# A helical minibinder against a Bacillales four helix bundle protein

The starting design was a 64-residue minibinder that laid two helices against a four helix bundle protein from Bacillales. Every structure and outcome described here was computed, and none was measured.

Target sequence: MWVPDFRKNALYQRSLDLAHEVYRTVEEDGENIEETEAIQLRKRVVRITKKITHAIVQQNIKMKFKSLNEAKLELELLLKQVYKLCDKKRIDEFNGFNIDYYADQVIKLTNHYFGKYRKEKPSCKD

Starting binder: MSPELRRMQDEALADYLDRTLPLGAEYRRLRRAGDGEGAARVASLTAQIKAEFLQYLFDLYALE

On binder helix 1, L13, L17 and L21 rested on the target's helices around V46 and Y23, while D10 formed a salt bridge with target K50. Helix 2 brought L54, L57, F58 and Y61 against the target's N-terminal loop and nearby Y12.

## Round 1: Y16→L/K50→S

Binder Y16 grazed target H20, and binder K50 hydrogen-bonded to target Q13. The pair underperformed the start in silico and was dropped. The variant could not be placed reliably, so its contacts offered no explanation.

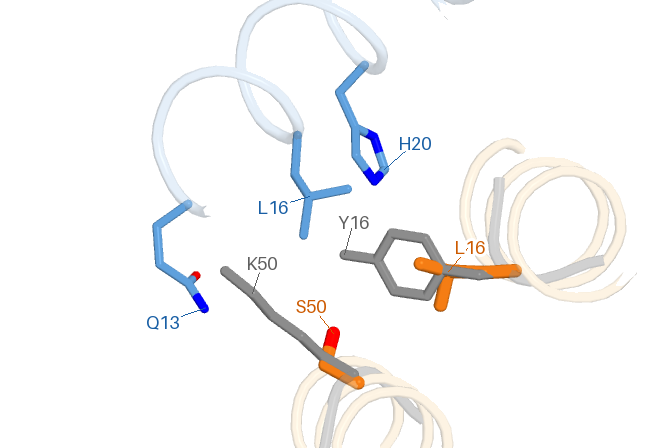
Y16→L/K50→S overlaid on the earlier pose near target Q13, L16 and H20, with old side chains gray, new ones orange and target residues blue. Throughout, dashed lines are the polar contacts of just the one model drawn; the text counts only contacts that most of the models share.

## Round 2: R6→S

R6, on binder helix 1, had no stable partner. Predicted affinity was much higher with serine, and this became the running best. S6 hydrogen-bonded to target K50, and binder Q9, D10 and L13 gained packing against target K50, V46 and T49, respectively. Removing a long, positive side chain beside a lysine probably let the helix settle closer.

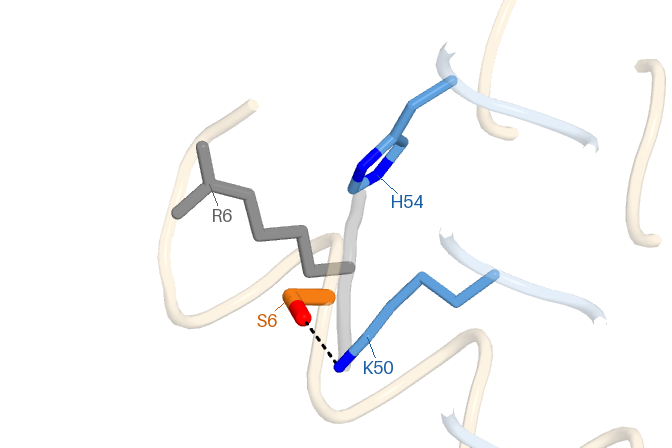
R6→S near target K50 and H54.

## Round 3: L57→I/E64→S

Binder L57 lay against target F6, while the terminal E64 made no lasting contact. The pair came out ahead in the prediction, and both mutations were kept. I57 still met F6, and S64 only brushed target M1, leaving the source of the gain unclear.

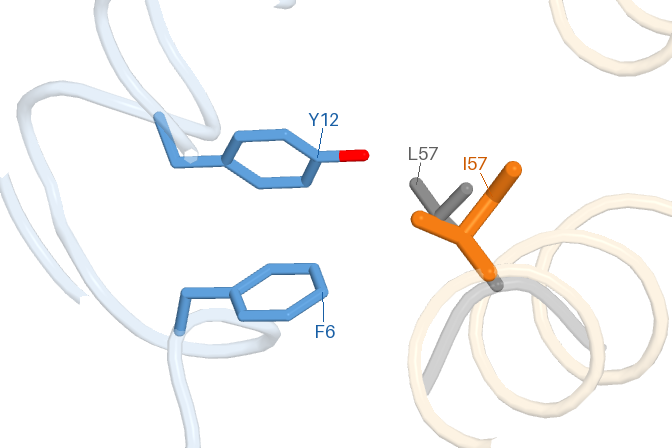
L57→I near target F6 and Y12.

## Round 4: L13→I

Binder L13 sat against target V46 and T49. Predicted affinity was essentially unchanged, so leucine stayed. Isoleucine reached only V46, suggesting that the T49 contact was dispensable.

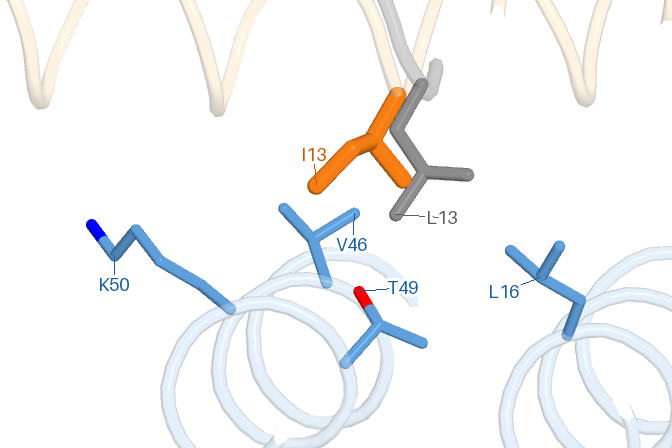
L13→I among target L16, V46, T49 and K50.

## Round 5: S6→N/F53→D

Binder S6 hydrogen-bonded to target K50, and F53 on helix 2 covered target L16. The variant fell far behind the running best in the prediction. N6 kept the bond, but D53 found no partner, the pose shifted, and some helix 1 packing was lost. A carboxylate facing leucine may have been responsible, though neither mutation was tested alone.

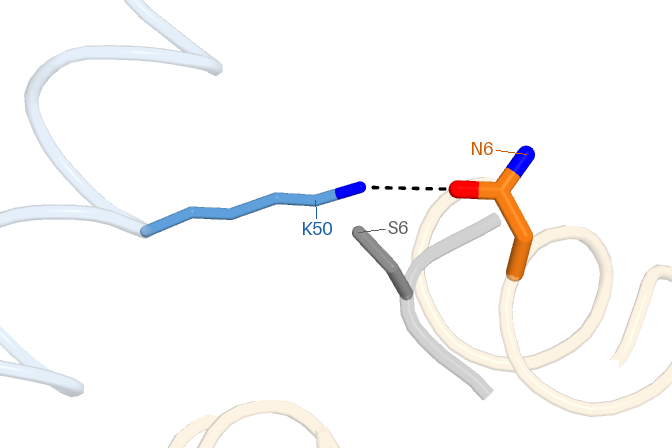
S6→N beside target K50.

## Round 6: Y61→R

Binder Y61 nestled among target V3, F6, T53, H54 and V57, hydrogen-bonding to H54. Arginine was computed to be strongly unfavorable. It preserved the bond but packed only against F6, so this largely nonpolar pocket apparently needed hydrophobic bulk more than a polar partner.

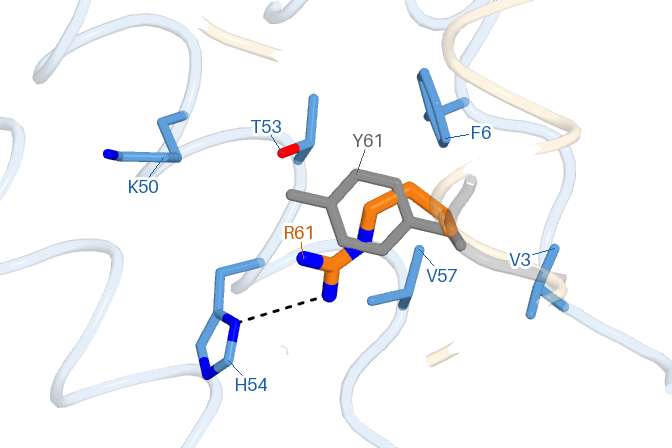
Y61→R among target V3, F6, K50, T53, H54 and V57.

## Round 7: F58→H/Y61→L

Binder F58 spanned target loop residues V3, D5, F6 and R7, next to the pocket holding Y61. The pair tied with the running best in silico and was not kept. H58 touched only V3 and F6, L61 retained most of the pocket contacts, and binder Q9 took over the hydrogen bond to target H54, perhaps offsetting the losses.

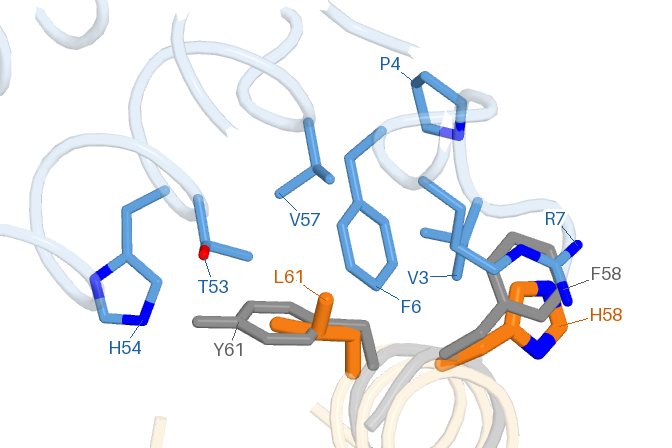
F58→H/Y61→L near target V3, F6, R7, H54 and V57.

## Round 8: D10→F/I57→Y

Binder D10 touched target V46 and paired with target K50, while I57 met target F6. Predicted affinity was far lower, and no dependable pose emerged. Either larger ring might have crowded the interface, but that is conjecture.

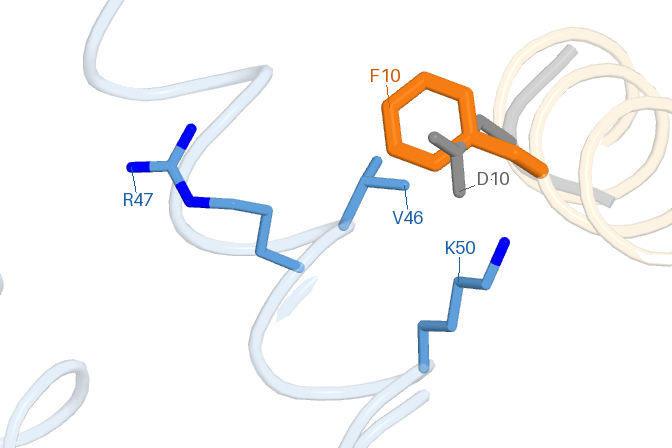
D10→F near target V46, R47 and K50.

## Round 9: L21→M/F53→N

Binder L21 leaned on target H20, Y23 and R24, and F53 on target L16. This variant underperformed badly in silico. M21 added target E27 and N53 hydrogen-bonded to target Y12, but position 53 left L16, and binder K50 lost its bond to target Q13. Helix 2 may have been unsettled, although either mutation could have contributed.

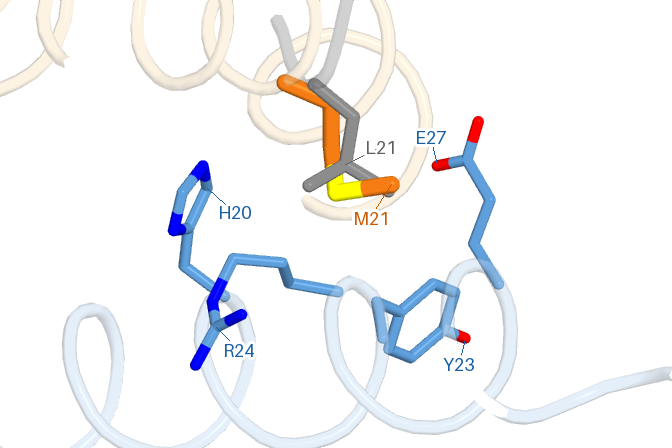
L21→M against target H20, Y23, R24 and E27.

## Round 10: L13→F/F58→L

Binder L13 contacted target V46 and T49, and F58 lay along the target loop. The swap was computed to be highly unfavorable. F13 also reached target L16, but binder D10 lost V46, and L58 fell short of target V3. Too much bulk at 13 and too little at 58 were both plausible causes.

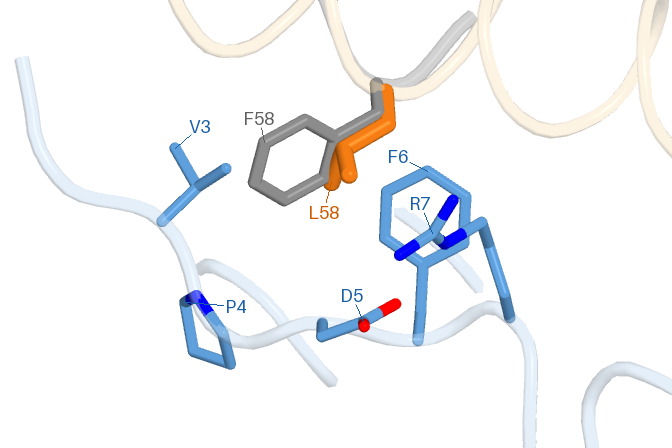
F58→L along target V3, P4, D5, F6 and R7.

## Round 11: L54→E/Y61→L

Binder L54 rested on target R7 and Y12, while Y61 filled the pocket by target H54. The combination outperformed the running best in silico and replaced it. E54 kept the packing and added hydrogen bonds to target Y12 and Q13. L61 held target F6 and V57, binder Q9 bonded to H54, and F53 eased off target L16. Glutamate plausibly suited its partly polar surroundings, but the credit belongs to the pair.

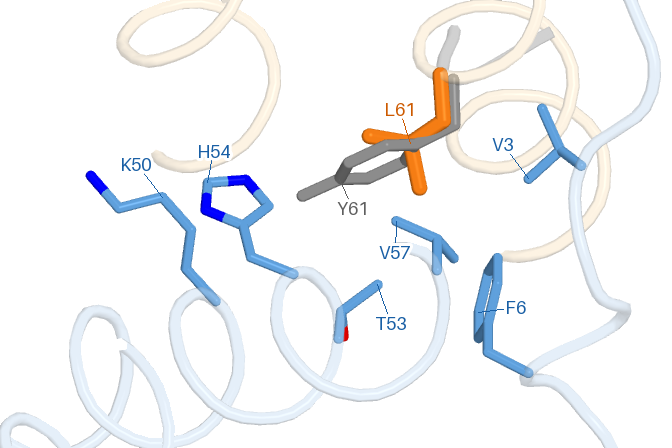
Y61→L among target V3, F6, K50, T53, H54 and V57.

## Round 12: F53→S

Binder F53 now only skimmed target Y12 and L16. Serine left predicted affinity about level and was not adopted. It made no persistent contact, so the ring seemed expendable in this background, which need not have held in rounds 5 and 9.

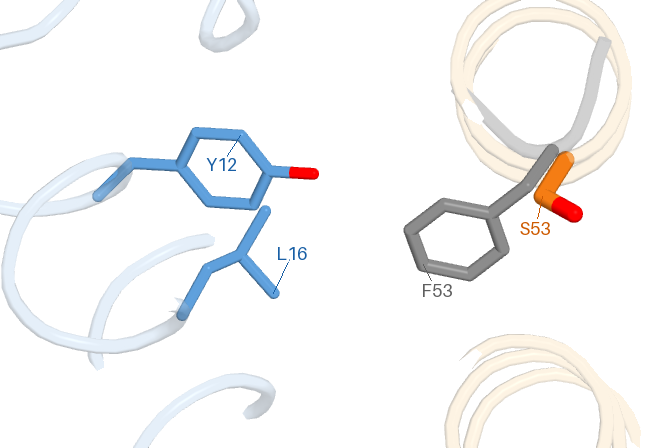
F53→S near target Y12 and L16.

## Round 13: E54→D/I57→K

Binder E54 bonded to target Y12 and Q13, and I57 touched target F6. The variant came out far behind in the prediction. The shorter D54 lost Q13, K57 lay against target F6, Y12 and T53, and binder Q9 lost its contacts. Reduced reach, a charge among aromatic rings, or both could explain the drop.

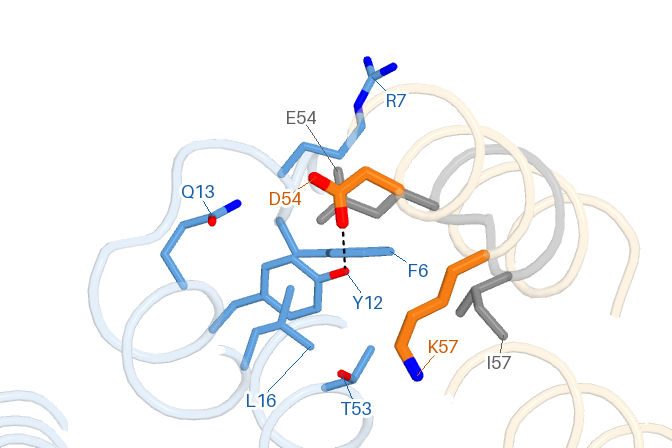
E54→D/I57→K near target F6, R7, Y12, Q13 and T53.

## Round 14: Q9→A

Binder Q9 lay along target K50 and hydrogen-bonded to target H54. Predicted affinity was lower with alanine. It reached neither residue, suggesting that glutamine's length and amide were useful here.

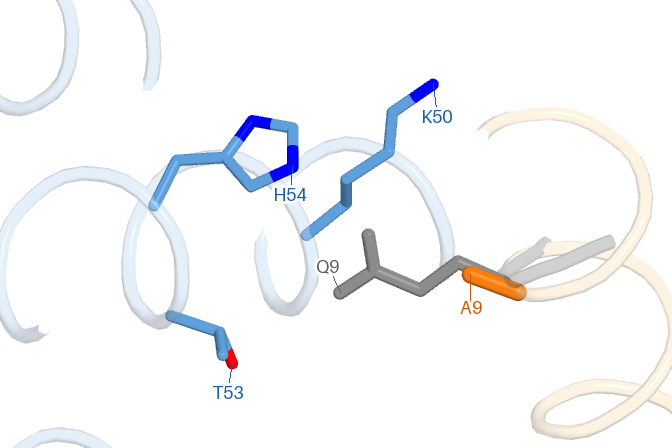
Q9→A near target K50, T53 and H54.

## Round 15: E54→M/L61→A

Binder E54 engaged target R7, Y12 and Q13, and L61 met target F6 and V57. Together the mutations were computed to be very unfavorable. M54 packed against target R7, Y12 and L16 without hydrogen bonds, while A61 kept only V57. Either the missing bonds or the underfilled pocket could have been costly.

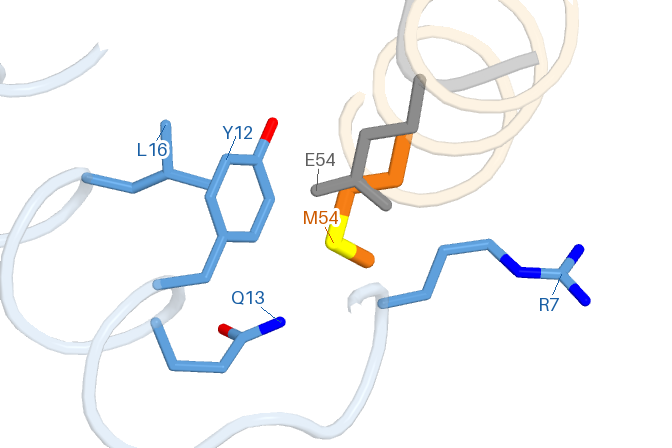
E54→M near target R7, Y12, Q13 and L16.

## Round 16: E54→M

Binder E54, the partner of target Y12 and Q13, was now changed alone. The prediction showed little difference, and glutamate stayed. Methionine retained packing on target R7 and Y12, so the hydrogen bonds appeared optional. That pointed to L61→A as the main liability in round 15, at least alongside M54.

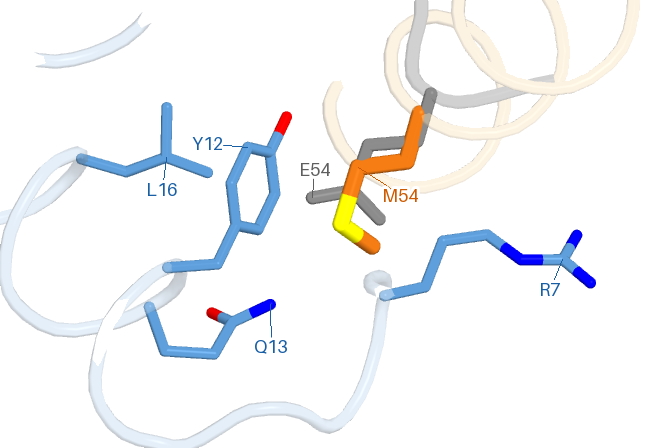
E54→M beside target R7, Y12, Q13 and L16.

## Round 17: D10→M

Binder D10 contacted target V46 and formed the salt bridge to target K50. Methionine was computed to be roughly neutral and was not retained. It lay across target V46, R47 and K50, and binder A62 gained a backbone hydrogen bond to target M1, possibly compensating for the lost charge pair.

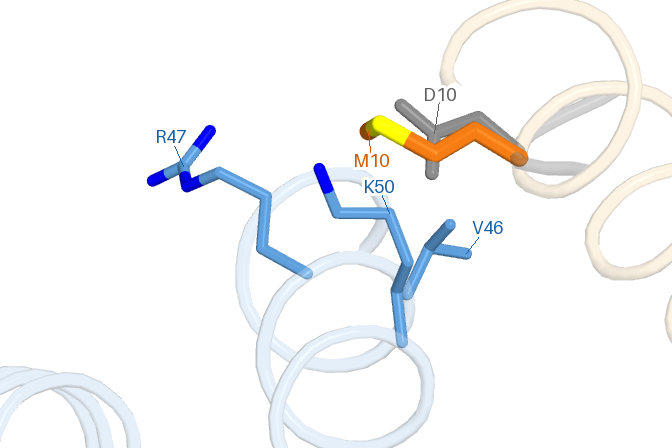
D10→M against target V46, R47 and K50.

## Round 18: L61→F

Binder L61 touched target F6 and V57. Phenylalanine performed about equally in silico, so leucine remained. The ring met target V3, T53, H54 and V57 but lost F6, consistent with a pocket that accepts several large hydrophobic shapes.

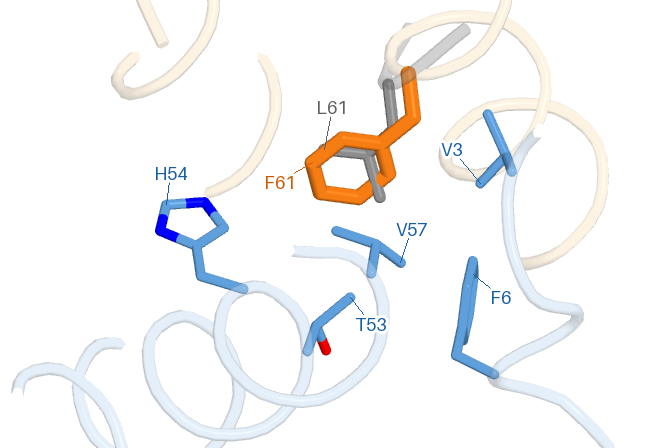
L61→F among target V3, F6, T53, H54 and V57.

## The best design

The round 11 variant, carrying R6→S/L54→E/L57→I/Y61→L/E64→S, was best overall, with a confidently modelled interface and far higher predicted affinity than the start.

Final binder: MSPELSRMQDEALADYLDRTLPLGAEYRRLRRAGDGEGAARVASLTAQIKAEFEQYIFDLLALS

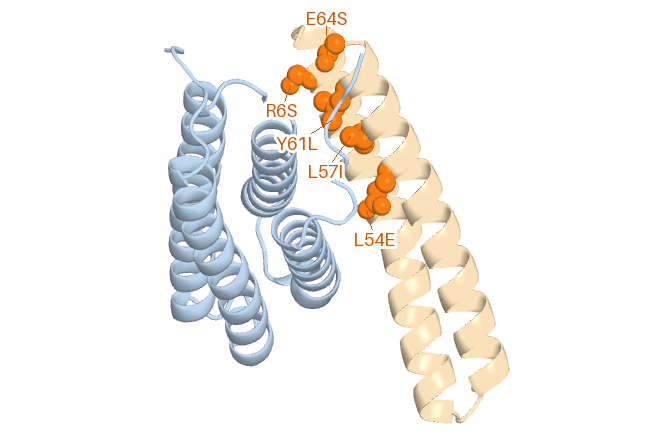
The final complex, with the target pale blue, the binder pale orange and side chains that differ from the start as orange spheres.

## What this target wants

On binder helix 1, the predictions favor serine over arginine at 6, facing target K50, and glutamine over alanine at 9, reaching target H54. Position 10 accepts either aspartate's salt bridge or methionine's packing. Aliphatic residues at 13, 17 and 21 cover the surface around target V46 and Y23, though 17 was never varied.

On helix 2, they favor a sizeable hydrophobic residue at 61 for the pocket by target F6 and V57, with I57 and F58 along the target loop. Position 54 suits a long side chain, glutamate or methionine, lying on target R7 and Y12. Arginine at 61 is best avoided, and probably alanine too. Phenylalanine at 10 or 13, aspartate or asparagine at 53, and lysine or tyrosine at 57 deserve caution, although each fared poorly only as part of a pair.